Engineer: The surface this binder covers runs from a target helix, across loops, onto neighbouring strands. The target is a bacterial HTH merR-type domain-containing protein, and the binder is a helical miniprotein of 67 residues.

Target sequence: MYKIGEFSKITSLTIKALRYYEEQGILCPSERDKNGYRLYNDQDYERARLIALLRGLDFSIMEIRDVISNYGGEEDLSYFLKEKQAQILERIAGEKALLKKLEEALPGGSAAGIIRQEYDIVIKEIEEMIVVSTRFRGAYSDVGKYIGSLYKAAGNKSFGCPFSLYYDEEYREDADVELCVPVKGMVQASGISCRKLPGCRTISTIHKGGYDELGFAYKALLDAAYERNLQPVSPSREIYRKGPGLIFRGNPSNYVTELMIPVREMDIPMQEQKG

Starting binder: SLEEEVKDFMYLARGQLNMIISYYLWAYEREGEISEELIEDFIEDLEEWLKEVKEFMEKFLRKYRKQ

Computed backbone of the complex, before any changes:
């Protein structure tokens, strides 16, 4: 049995760290002496070594708690180590993507004066369709939370591509989103809406690339609408023709998104009103 | 349950496959012909889909083997 000062020395953990680990429930003294002082045993030492290993591998306290709560042997540790490795690989891929964006933005890069693609603008009538959907406040990055339940509800009636309807008239990080999956007929499922979306006239384009660049496509659509004396109305529609995989994100530069903004005739042309 | 998780994944995998097929049908309609390049891209997307499905199903197999 070791007192906290002795245990601090043999584990190379400060007394402050040992108290914090007790508060977090990941390393608690086995006993207390008759004066209430902490006593640690050899099993506590082995746990401290495990914690030190995991801390050196960039595990958070919450991740360490998860390992300790589920640790039944060497097989379980290997699982957690592989999971951490996958996280690190994903972060490396993200940092490489960010570096590429920086290189494109530097003088002489592809982004320095030619970063936006040309958009082919079309006006088309879209027909009514039946969808299963869920409405939430969030970002496009939250689609993964909801898409699985929609496909489960759709069953063998799903077809085409999923899409999002955006109801806000202004940019918001916590957008009012309805995520939709087209279906061939009405279905019923708990917590999932199934409804007809009305047909409408839209001004539309196709955006190739990551979702962080969709603003350029929206600008092109809005400019084209006003030039043609058309009033944009909500909700806009983002159709994910080619997007991230269900498990694997893929390369955002290969994404294909069709954007559609509903339009109606404008009462007074914008040019005349401005004078 | 584990069985429900496997079933839920099967629906999700089917949805992704439908999305892949729909994309290439839509691309054909836009281009008016089927090119060698379009076929090659379709095959690549199917191979990636299969790889993802296999990895996920192997996780389920490991969970069954631990029961």
């Amino acid at each position: 049995m070791y007192k906290i000062g002795e245990f601090s020395k043999i584990t190379s953990l400060t007394i402050k760290a040992l108290r914090y680990y007790e508060e977090q429930g990941i390393l608690c003294p086995s006993e207390r002496d008759k004066n209430g002082y902490r006593l640690y045993n050899d099993q506590d030492y082995e746990r401290a070594r495990l914690i030190a290993l995991l801390r050196g591998l960039d595990f958070s306290i919450m991740e360490i708690r998860d390992v300790i709560s589920n640790y039944g042997g060497e097989e379980d540790l290997s699982y957690f180590l592989k999971e951490k490795q996958a996280q690190i690989l994903e972060r490396i891929a993200g940092e490489k993507a960010l570096l590429k964006k920086l290189e494109e933005a530097l003088p002489g890069g592809s982004a320095a004066g030619i970063i936006r693609q040309e958009y082919d603008i079309v006006i088309k009538e879209i027909e009514e369709m039946i969808v299963v959907s869920t409405r939430f406040r969030g970002a496009y990055s939250d689609v993964g939370k909801y898409i699985g339940s929609l496909y489960k509800a759709a069953g063998n009636k799903s077809f085409g591509c999923p899409f999002s309807l955006y109801y806000d008239e202004e940019y918001r990080e916590d957008a009012d989103v309805e995520l939709c999956v087209p279906v061939k007929g009405m279905v019923q499922a708990s917590g999932i809406s199934c409804r007809k979306l009305p047909g409408c006239r839209t001004i539309s384009t196709i955006h190739k690339g990551g979702y962080d660049e969709l603003g350029f496509a929206y600008k092109a659509l809005l400019d084209a609408a006003y030039e043609r004396n058309l009033q944009p109305v909500s909700p806009s529609r983002e159709i994910y023709r080619k997007g991230p995989g269900l498990i694997f994100r893929g390369n955002p530069s290969n994404y294909v998104t069709e954007l559609m903004i509903p339009v109606r005739e404008m009462d007074i042309p914008m040019q005349e009103q401005k004078g | 349950s584990l069985e429900e998780e496997v079933k839920d994944f099967m629906y999700l995998a089917r949805g992704q496959l439908n999305m892949i097929i729909s994309y290439y049908l839509w691309a054909y309609e836009r281009e008016g012909e089927i090119s060698e390049e379009l076929i090659e891209d379709f095959i690549e997307d199917l191979e990636e889909w299969l790889k993802e499905v296999k990895e996920f199903m192997e996780k389920f197999l490991r969970k069954y083997r631990k029961q």

How do the two meet?

Analyst: Structures and effects here are all computed by a prediction model, not measured. The binder's first helix stretches from target K152 to the strand residues I206, R241 and V256. Its second helix meets target K242 and the greasy end of the loop running from P244 to F248. Each candidate is compared with the incumbent, the best design so far.

Engineer: Is my colleague right that Y23→W binds more poorly than the starting design?

Analyst: No, predicted binding is comparable. At this first-helix position, either ring lies against target R241, K242 and V256, so the larger tryptophan finds no new partner. A few contacts shift elsewhere, and Y23 stays.

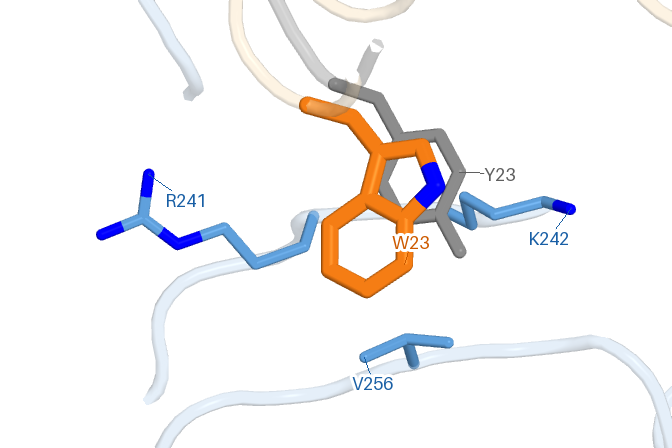
Y23→W beside target R241, K242 and V256, with the old side chain gray, the new one orange and target residues blue. In every panel, a dashed line is a polar contact in that particular model; the text goes by what most predictions agree on, which may be fewer bonds.

Engineer: Does L12→F with E55→I do anything to binding?

Analyst: Yes, the pair strengthens predicted binding and becomes the incumbent. On the first helix, F12 keeps target L246 and trades G148 for I147 and Y151. On the second, E55 has no steady partner, whereas I55 meets target I247 and F248. Covering those hydrophobic side chains plausibly helps, but this candidate cannot separate the two mutations.

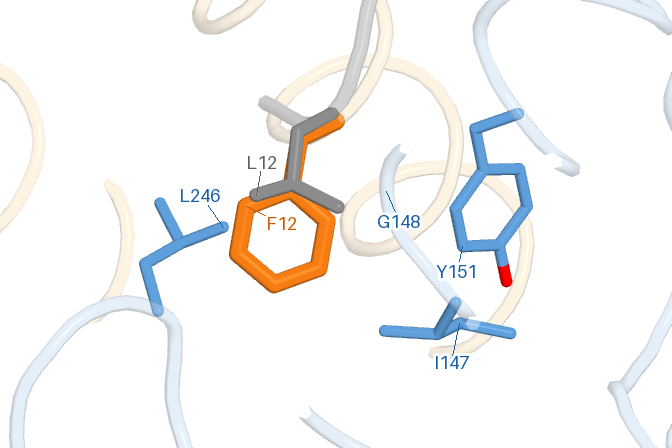
L12→F with target I147, G148, Y151 and L246.

Engineer: If we swap in Q16→F and F56→V, does the binder hold on any differently?

Analyst: Yes, it is predicted to hold on better, and both mutations carry forward. Their partners are unchanged: target G245 and L246 for position 16 on the first helix, and target I247 for position 56 on the second. Phenylalanine may suit that nonpolar loop better than glutamine, though the contacts don't reveal which change matters.

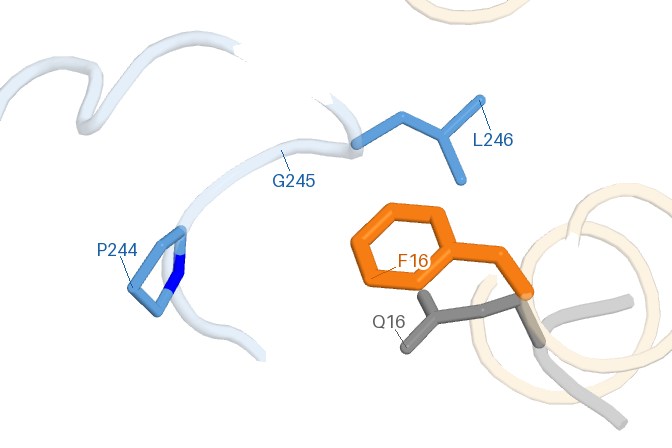
Q16→F with target P244, G245 and L246.

Engineer: Is F16→Y with M19→N an improvement or a regression?

Analyst: Neither; it is modelled on par with the incumbent, which stays. Y16 keeps the loop contacts and adds target Y151. A helical turn along, M19 rests on target P162, while N19 touches C161 and hydrogen-bonds to the backbone of Y240. A new hydrogen bond need not bring a net gain, since polar groups must shed water to form it.

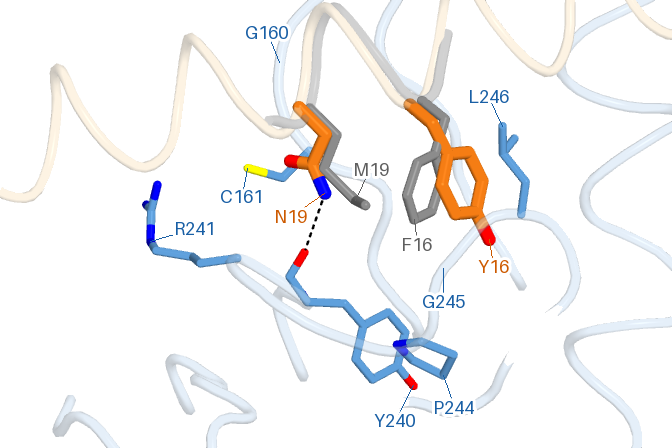
F16→Y and M19→N with target residues including C161, Y240, G245 and L246.

Engineer: Does E52→V lose or gain affinity?

Analyst: It loses a great deal of predicted affinity, so E52 stays. From the second helix, this glutamate lies along the target loop and hydrogen-bonds to the backbone of L246, I247 and F248. Valine still touches those residues but cannot make the bonds, and binder I55 and V56 both lose target I247. The glutamate seems to hold the loop in place for its hydrophobic neighbours.

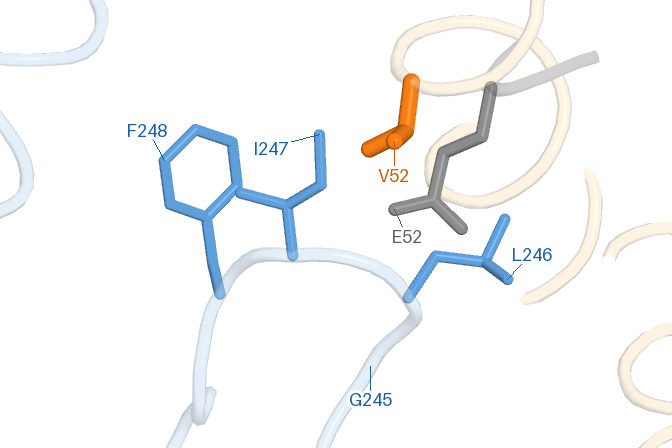
E52→V with target G245, L246, I247 and F248.

Engineer: For F16→W with V53→L, which way does binding move?

Analyst: Neither way in the prediction, and the incumbent stands. W16 keeps target G245 and L246, spreads onto I147, Y151 and P162, and hydrogen-bonds to the P244 backbone. Position 53, on the second helix, only grazes target L246 with either side chain. The contacts don't explain why the wider footprint earns nothing.

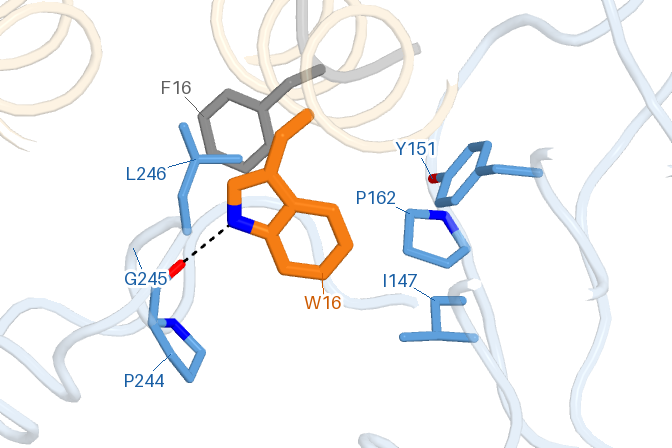
F16→W with target I147, Y151, P162, P244, G245 and L246.

Engineer: My colleague expects F12→W with E52→Q to bind more poorly than the incumbent. Is that so?

Analyst: Yes, the prediction agrees, and neither mutation is kept. W12 retains target I147, Y151 and L246 but loses G148. Q52 preserves the hydrogen bonds to the loop backbone but loses target G245, and binder V56 parts from target I247. The cost could lie in extra bulk at 12, a neutral and weaker acceptor at 52, or both.

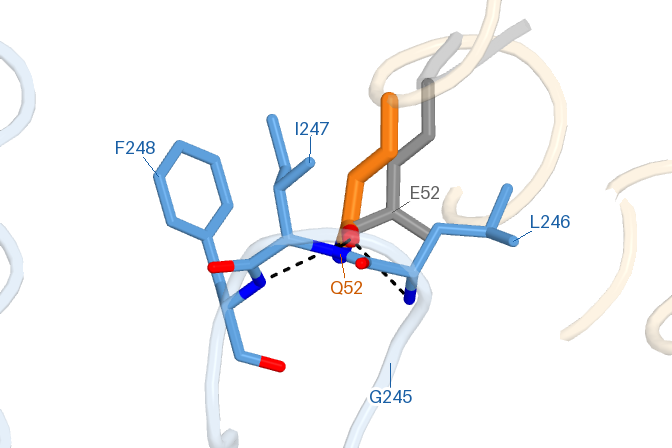
E52→Q with target G245, L246, I247 and F248.

Engineer: Does F12→L, restoring the starting residue, affect binding at all?

Analyst: Yes, it strengthens modelled binding, giving a new incumbent. Leucine gives up target I147 and G148 while keeping Y151 and L246. Elsewhere, binder E4 gains a salt bridge to target K152, and binder F9 meets target L246 as binder W49 leaves it. The smaller side chain may let the first helix settle better. This also suggests that E55→I drives the gain in its earlier pairing with L12→F.

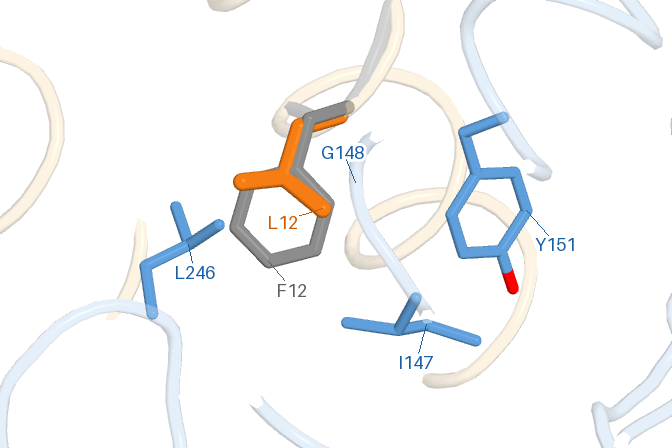
F12→L with target I147, G148, Y151 and L246.

Engineer: With R14→L and F16→V swapped in, does the hold change?

Analyst: Not really; the computed hold is much as before, so the incumbent remains. R14, on the first helix, hydrogen-bonds to target S158 and the backbone of G155 and N156. L14 hardly reaches that loop, but binder N18 picks up bonds to target S158. V16 keeps target L246 and loses Y151 and G245. Either both changes are tolerated or their effects cancel.

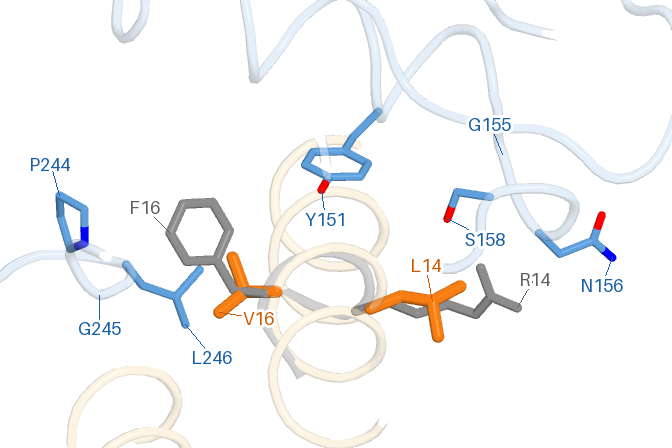
R14→L and F16→V with target residues including Y151, G155, N156, S158 and L246.

Engineer: Is W26→K with D45→W a step forward or back?

Analyst: A predicted step back, and both are dropped. W26, on the first helix, covers target I206, R241 and V256. Lysine keeps only R241, placing positive charge beside positive charge. On the second helix, W45 still touches target K242 but forfeits the salt bridge that D45 makes. Either change could plausibly hurt on this basic patch.

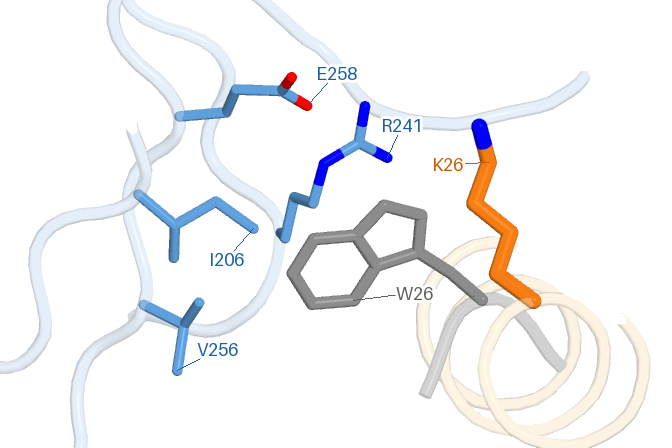
W26→K with target I206, R241, V256 and E258.

Engineer: Does L12→F with Y23→W gain or lose affinity relative to the incumbent?

Analyst: Predicted affinity falls sharply, and the incumbent stays. F12 adds target I147 and W23 keeps the tyrosine's partners, but binder E4, F9 and W26 lose target K152, L246 and V256, respectively. The direction fits the preference for leucine at 12. Y23→W alone is neutral in the starting design, so the two larger rings may be harder to accommodate together.

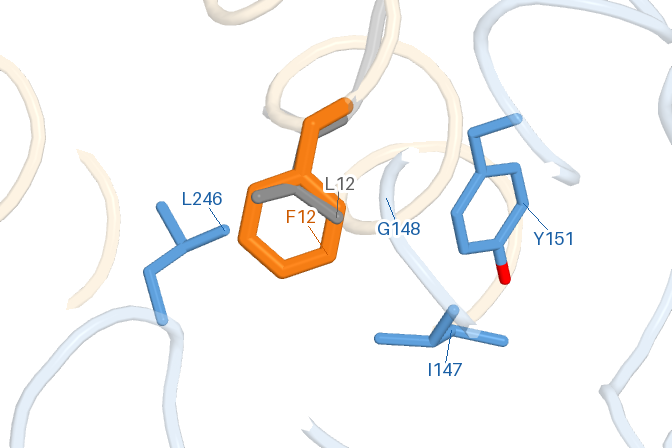
L12→F with target I147, G148, Y151 and L246.

Engineer: In which direction does R14→L with M19→N take binding?

Analyst: Upward in the prediction, and this candidate becomes the incumbent. L14 rests against target N156 without the arginine's hydrogen bonds, while binder N18 bonds to the backbone of target S158. N19 again exchanges target P162 for C161 and a bond to the Y240 backbone. Binder E4 loses its salt bridge, so that appears dispensable. Each mutation also occurs in a neutral candidate that replaces F16, which may mask a benefit, but neither is tested alone.

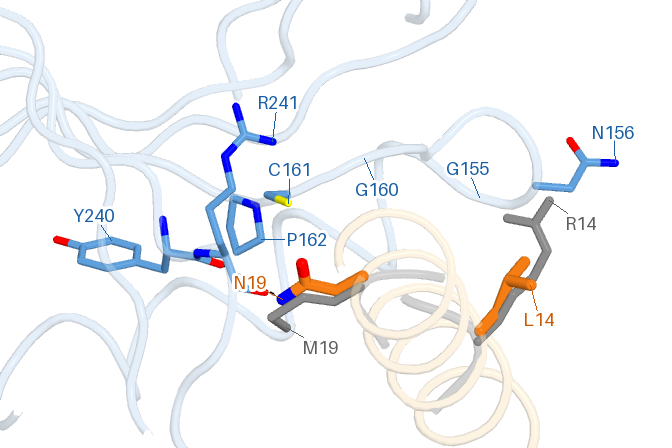
M19→N and R14→L with target residues including G155, N156, C161, P162 and Y240.

Engineer: Is A13→Q a poorer binder than the incumbent, as my colleague thinks?

Analyst: Yes, it is predicted to be far poorer, so A13 stays. This first-helix alanine only brushes target L246. Glutamine makes fuller contact there, but binder Y11, L12 and F16 lose target K152, L246 and Y151, respectively. A longer side chain probably wedges the helix away from its other partners.

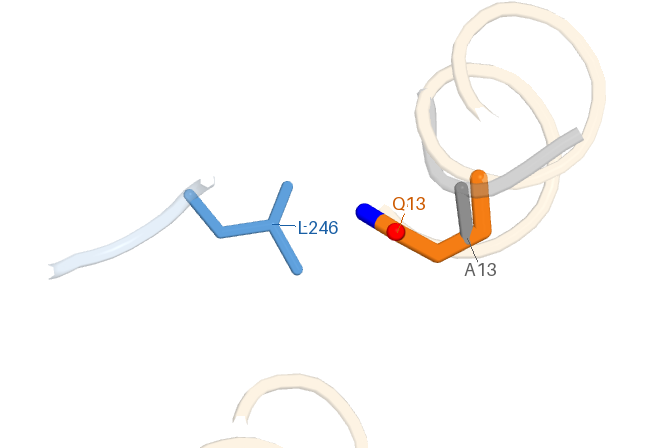
A13→Q beside target L246.

Engineer: Does A13→F with F16→S make any difference?

Analyst: Yes, it weakens predicted binding, and neither mutation carries forward. F13 leans on target L246, while S16 keeps L246 but loses Y151 and G245. Binder V56 also loses target I247. Crowding at 13 would fit again, though losing the ring at 16 may contribute.

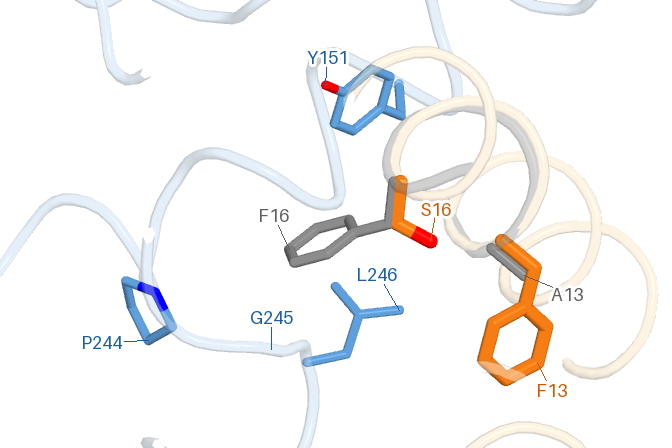
F16→S and A13→F with target Y151, P244, G245 and L246.

Engineer: Which design ranks best overall?

Analyst: The one carrying R14→L, Q16→F, M19→N, E55→I and F56→V. It ranks far above the start, and its interface is predicted with confidence.

Final binder: SLEEEVKDFMYLALGFLNNIISYYLWAYEREGEISEELIEDFIEDLEEWLKEVKIVMEKFLRKYRKQ

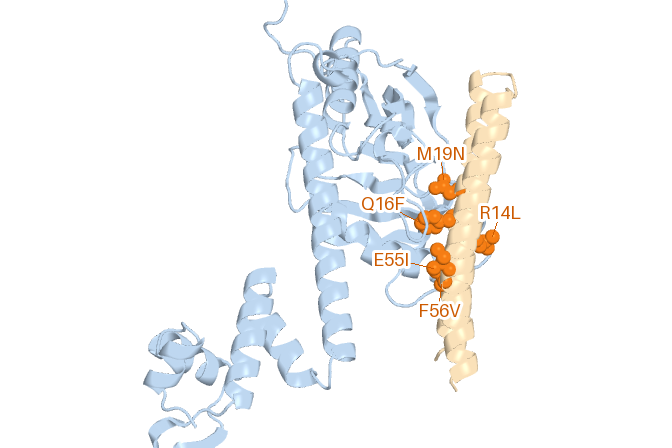
The whole final complex, with the target pale blue, the binder pale orange and side chains that differ from the start as orange spheres.

Engineer: What does this target want from a binder?

Analyst: At the target loop around L246, the predictions favor binder E52 bonding to the backbone, with hydrophobic side chains nearby: leucine rather than a ring at 12, and F16, I55 and V56. Support for those last three comes from paired changes, and position 16 appears to tolerate several sizes.

On the target strands, they favor aromatic Y23 and W26 over R241 and V256, and acidic D45 opposite K242, though W26 and D45 are only tested together. Binder L14 and N19 are favored as a pair, one touching target N156 and the other bonding to the Y240 backbone.

They argue against enlarging A13, removing the hydrogen-bond acceptor at 52, combining bigger rings at 12 and 23, and probably placing positive charge near target R241. A side chain that gains contacts can still cost its neighbours theirs.